The binder covers a largely nonpolar surface on an ester cyclase from Mucilaginibacter: a stretch of β-sheet, the neighboring helices with their phenylalanines and leucines, and the loops around them. It is a minibinder of 65 residues in four helices.

Target sequence: MENEKSNTIRSWYNEVWNSGNAGAIAEMMHPEANAFGLSPEPIVGSDGFRPFYEAFNNDYAGIHVTVEKMLVDGDYVTAICTVTATHKQSGKPVNFMGTSITRVQEGKITEGWNFFDFLTLNLQTGKISPEQLV

Starting binder: LRKEAVEASREPRAVQERMLAEGEVTREHVEELLRIDRKYGPAMSYFASSFDPEAREMIRELLRQ

Every structure and outcome here is computed, not measured. Each round edits the reference, the best design so far, which is initially the starting binder. Edits always name binder residues.

Round 1. What does Leu20Arg do in helix 1?

Prediction: It ranks worse. Leucine rests against target Glu68, Ile80 and Met97. Arginine keeps Met97, forms a salt bridge with Glu68 and hydrogen-bonds to target Thr82, but leaves Ile80. The new polar bonds, which compete with water, may not repay the lost nonpolar packing.

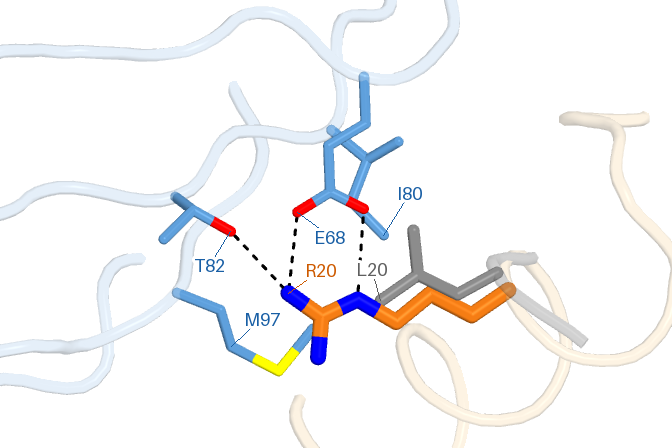
Leu20Arg, with the old side chain gray, the new one orange, and target Glu68, Ile80, Thr82 and Met97 blue. Here and below, any dashes link polar atoms that lie close in one sampled model; only those that persist from model to model count as bonds in the text.

Round 2. How does Val30Ala fare in helix 2?

Prediction: It ranks better and becomes the reference. Alanine still touches target Thr78, while binder Leu33 gains target Ile101 and binder Leu34 gains target Trp113. A few contacts lapse elsewhere, but the smaller side chain may let this helix settle against the sheet.

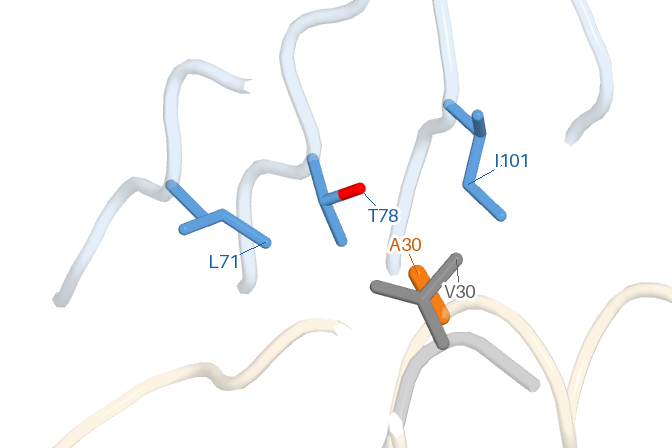
Val30Ala beside target Leu71, Thr78 and Ile101.

Round 3. What follows from Phe47Leu in helix 3?

Prediction: The design ranks far lower. Phenylalanine lies against target Phe118, Leu119 and Ile128. Leucine retains only Leu119 and the backbone hydrogen bond to target Asn122, suggesting that this patch needs the breadth of a ring.

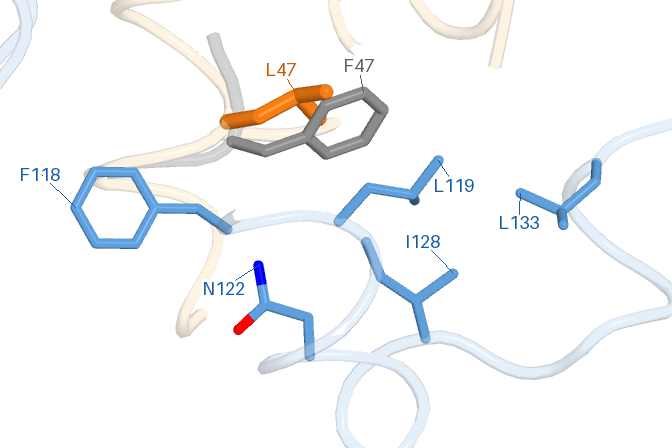
Phe47Leu among target Phe118, Leu119, Asn122 and Ile128.

Round 4. And Ala48Gly, one residue along?

Prediction: The calculation strongly disfavors it. Alanine's methyl group meets target Leu38 and Phe118; with glycine, the binder cannot be placed reliably. Lost packing and a more flexible helix are both plausible causes.

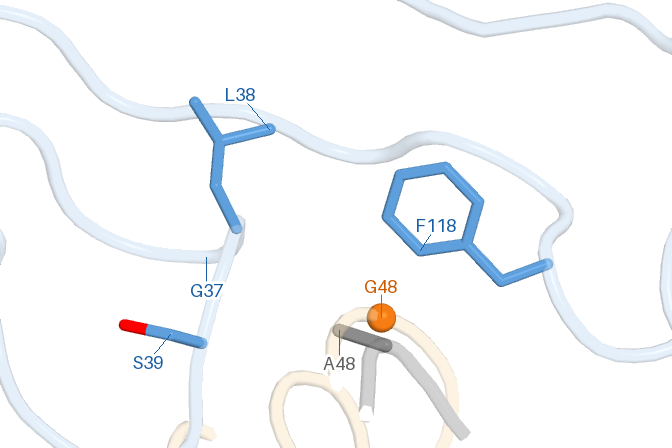
Ala48Gly near target Gly37, Leu38, Ser39 and Phe118.

Round 5. What about Val25Ile + Arg27Ile + Ala48Gly?

Prediction: The combination ranks far worse. In the reference, binder Val25 reaches from a loop to target Lys69, Leu71 and Thr78, and binder Arg27 in helix 2 pairs with target Asp73. The variant yields no dependable structure of the complex. Ala48Gly did that alone, so the isoleucines cannot be judged.

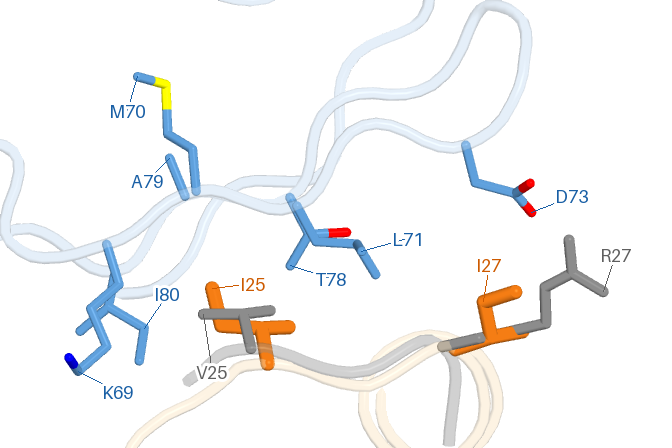
Val25Ile and Arg27Ile with target Lys69, Leu71, Asp73 and Thr78.

Round 6. Where does Leu1Met + Ser45Gly + Ile59Phe rank?

Prediction: Higher, and all three edits join Ala30 in the reference. In helix 4, Ile59 had no lasting partner, whereas phenylalanine reaches target Asn122, Lys127 and Ile128. In helix 3, Gly45 gives up serine's hydrogen bond to the backbone of target Ser39 and only grazes that loop, while binder Pro42 and Tyr46 gain target Pro40. Residue 1 makes no stable contact either way. The added packing may explain the gain, but no edit is isolated.

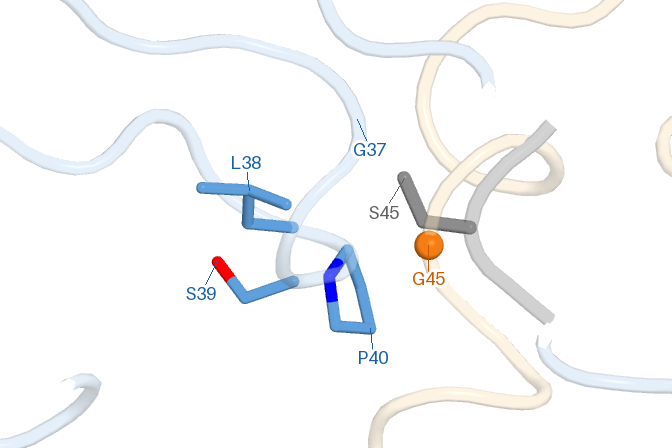
Ser45Gly beside target Gly37, Leu38, Ser39 and Pro40.

Round 7. What comes of Arg13Lys + Asp37Pro + Met58Arg?

Prediction: Together they are predicted to be very harmful. Lys13 in helix 1 keeps the salt bridge to target Asp117 but loses the hydrogen bond to Thr120. Pro37 drops aspartate's contact with target Phe115 and may distort helix 2. Arg58 in helix 4 trades packing against target Pro40 for a salt bridge to Glu41. Any of these could contribute.

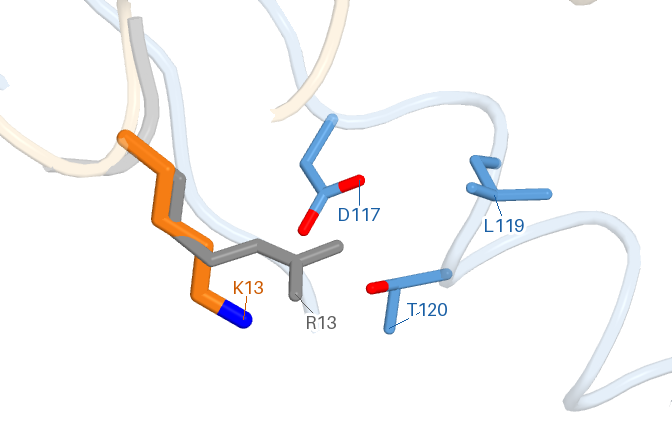
Arg13Lys with target Asp117, Leu119 and Thr120.

Round 8. What does Leu63Lys do in helix 4?

Prediction: The ranking hardly moves, and the reference stays. The side chain switches from target Ile128 to Lys127, and some contacts disappear, including binder Ser50's hydrogen bond to target Asn122. This position near the chain's end seems to tolerate a charge.

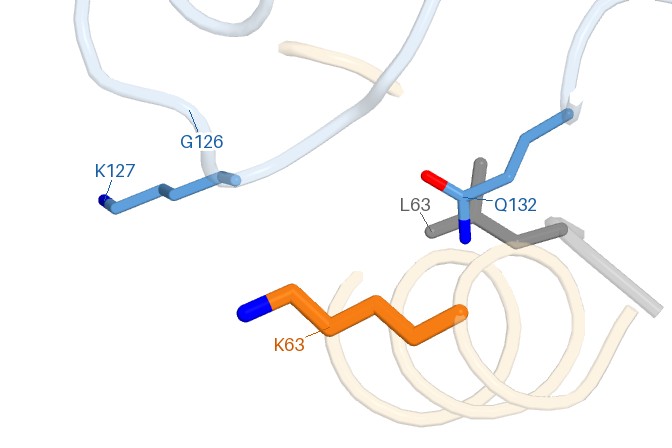
Leu63Lys near target Gly126, Lys127 and Gln132, with the old binder laid onto the new pose.

Round 9. How does Arg10His + Leu33Tyr + Ala48Ser compare?

Prediction: It ranks much lower, and the binder sits differently. In helix 2, Leu33 touched target Thr99, Ile101 and Phe115; tyrosine keeps Phe115 and hydrogen-bonds to the backbone of Phe116. Ser48 leaves target Leu38 and Phe118 and merely brushes Gly37 and Ser39. His10 in helix 1 loses a faint contact with target Leu119. Hydroxyls at two nonpolar sites are a likely cause, though their effects cannot be separated.

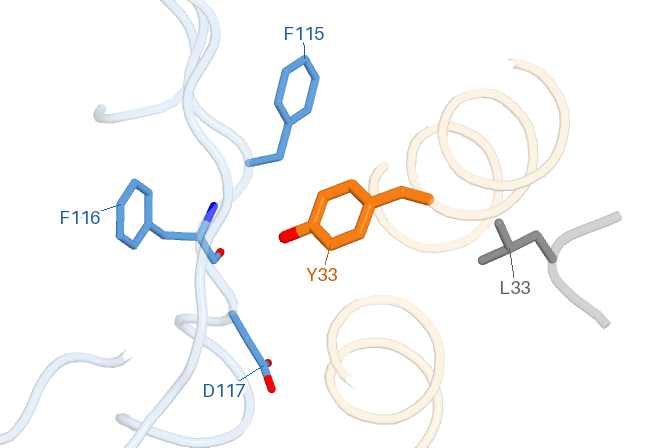
Leu33Tyr near target Phe115, Phe116 and Asp117, with the old binder laid onto the new pose.

Round 10. What happens with Phe47Tyr?

Prediction: It is strongly disfavored by the calculation. Tyrosine keeps phenylalanine's partners, although binder Phe59 loses target Asn122 and Lys127, and binder Tyr46 loses target Pro40. Its own contacts do not explain the drop; perhaps the hydroxyl disturbs nearby packing.

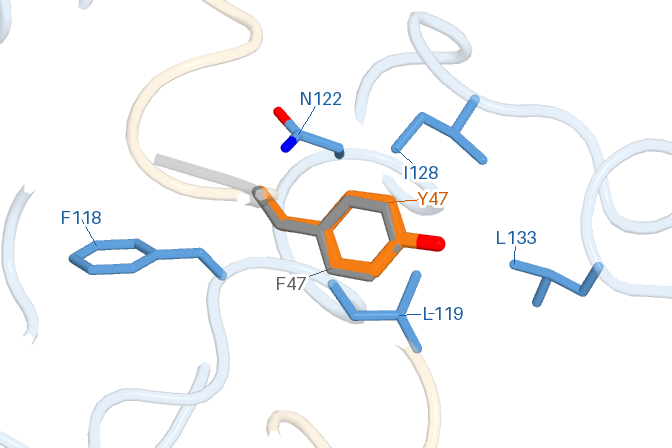
Phe47Tyr among target Phe118, Leu119, Asn122 and Ile128.

Round 11. And Phe47Val + Ala48Leu + Phe59Leu?

Prediction: This design ranks far worse. Leu48 still touches target Phe118, but neither Val47 nor Leu59 holds a steady contact. The smaller side chains probably fall short of the surface around target Asn122 and Ile128 that both rings reached, though Leu48 may also contribute.

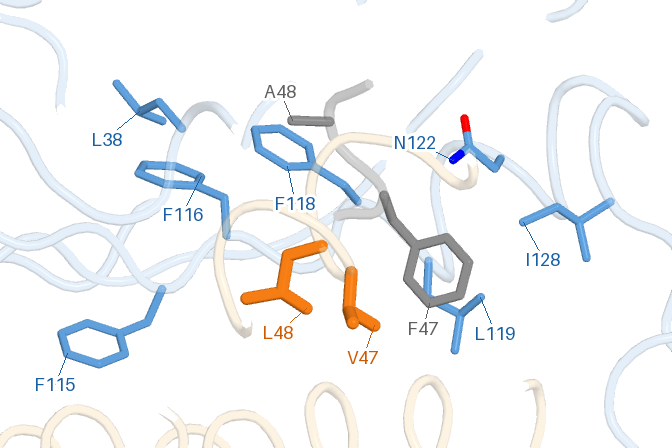
Phe47Val and Ala48Leu with target Leu38, Phe118, Leu119 and Ile128.

Round 12. What is the effect of Gln16Arg in helix 1?

Prediction: A much lower rank. Glutamine lies on the sheet and hydrogen-bonds to both the backbone and side chain of target Thr99. Arginine rests against target Ile80, Met97 and Gly98 without those bonds. Glutamine's amide can both donate and accept hydrogen bonds, which likely suits this site better than a longer, charged donor.

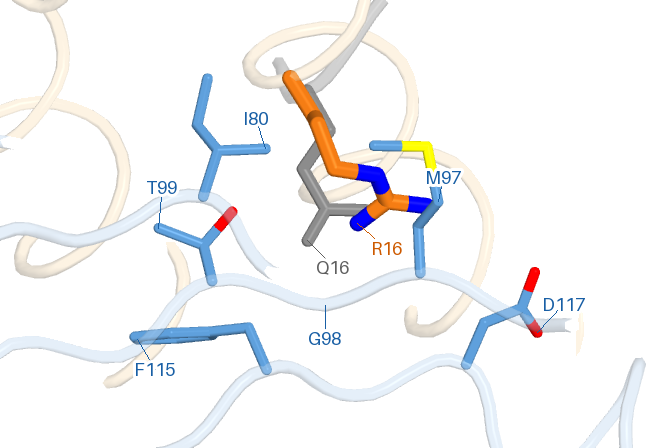
Gln16Arg with target Ile80, Met97, Gly98 and Thr99.

Round 13. How does Asp37Ser + Gly45Leu + Phe59Met fare?

Prediction: It ranks worse. Ser37 keeps target Phe115, Leu45 now meets it too, and Met59 loses the ring's contacts. The binder shifts, and its Arg13 no longer hydrogen-bonds to target Thr120. Bulk at position 45 may drive the movement, but this round cannot establish that.

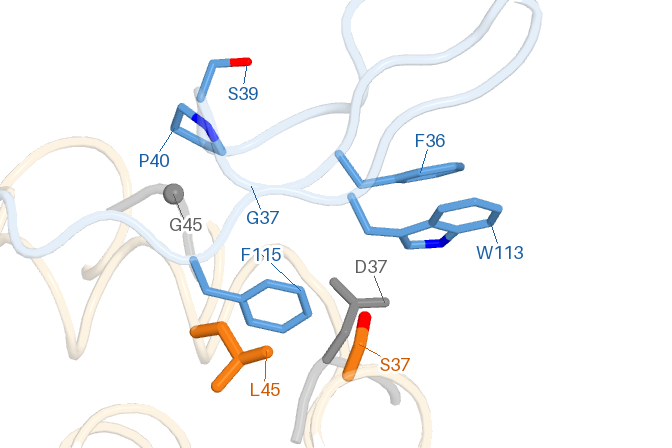
Asp37Ser and Gly45Leu with target Gly37, Pro40, Trp113 and Phe115.

Round 14. What does Leu33Val do?

Prediction: It is predicted to be very harmful. Leucine spans target Thr99, Ile101 and Phe115, while valine gives no trustworthy placement of the binder. Shorter and branched near the backbone, valine may both miss the sheet and weaken helix 2.

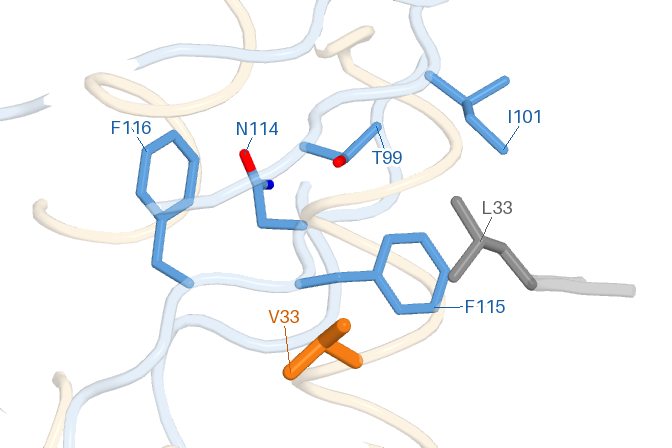
Leu33Val near target Thr99, Ile101 and Phe115, with the variant laid onto the earlier design's pose.

Round 15. What about Arg27Lys?

Prediction: The calculation favors it, and Lys27 enters the reference. Both side chains are positive and form a salt bridge with target Asp73, so the contacts do not explain the gain.

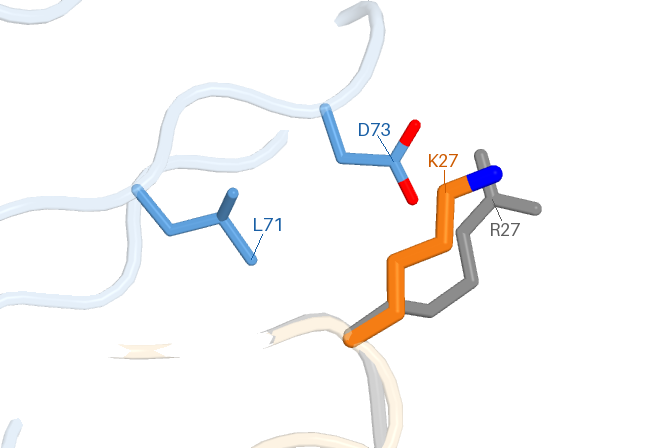
Arg27Lys beside target Leu71 and Asp73.

Round 16. Where does Gly45Ile rank?

Prediction: Far lower. Glycine skims the target loop from Gly37 to Pro40, whereas isoleucine meets target Phe115 and the binder shifts. Helix 1 loses contacts with target Leu119, Thr120 and Gln132. The similar shift with Leu45 suggests there is little room beside the loop.

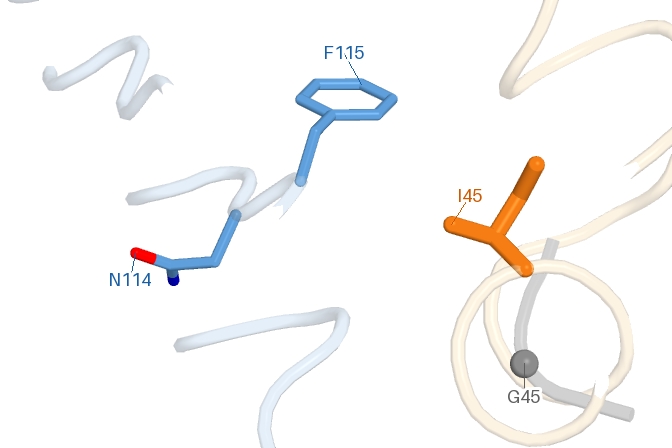
Gly45Ile near target Asn114 and Phe115, with the old binder laid onto the new pose.

Round 17. What does Ala48Leu do alone?

Prediction: It ranks far worse. Leucine touches target Phe118 as alanine does, but binder Phe47 loses that partner, and binder Gln16 loses its hydrogen bond to the backbone of target Thr99. With glycine also disfavored, the space seems sized for a methyl group.

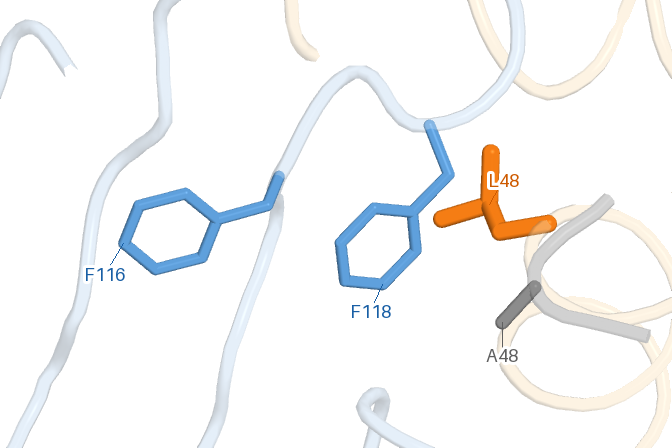
Ala48Leu beside target Phe116 and Phe118.

The best design overall is the reference from round 15. It carries Leu1Met + Arg27Lys + Val30Ala + Ser45Gly + Ile59Phe, ranks far better than the start, and has a confidently predicted interface.

Final binder: MRKEAVEASREPRAVQERMLAEGEVTKEHAEELLRIDRKYGPAMGYFASSFDPEAREMFRELLRQ

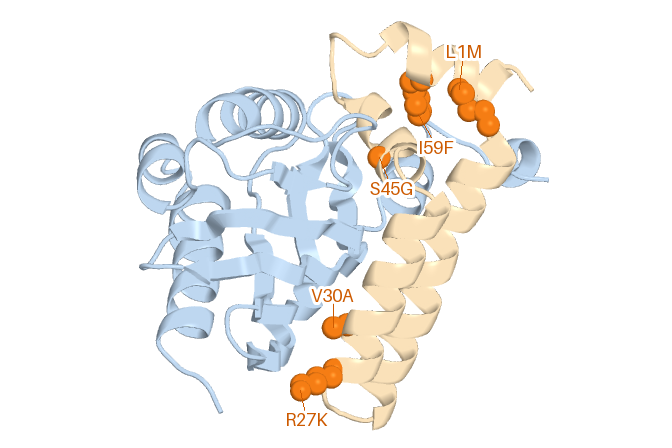
The final complex, with the target pale blue, the binder pale orange and the side chains that differ from the start as orange spheres.

What, then, does this target want from a binder? Around target Phe118, the predictions favor phenylalanine at binder position 47 and alanine at 48; binder Phe51 also lies among the target's aromatic rings, though it was never varied. Over the sheet, they favor the binder's Gln16 for hydrogen bonding, Leu33 for nonpolar reach and a small Ala30, with Leu20 preferred to arginine and Lys27 facing target Asp73. Binder Gly45, Phe59 and Arg13 also belong to the favored pattern, though their support comes partly or wholly from combined edits.

The predictions disfavor bulk at binder positions 45 and 48, glycine at 48, a smaller side chain or added hydroxyl at 47, valine at 33 and arginine at 16. On this surface, a close match of size and shape appears to count for more than an extra salt bridge.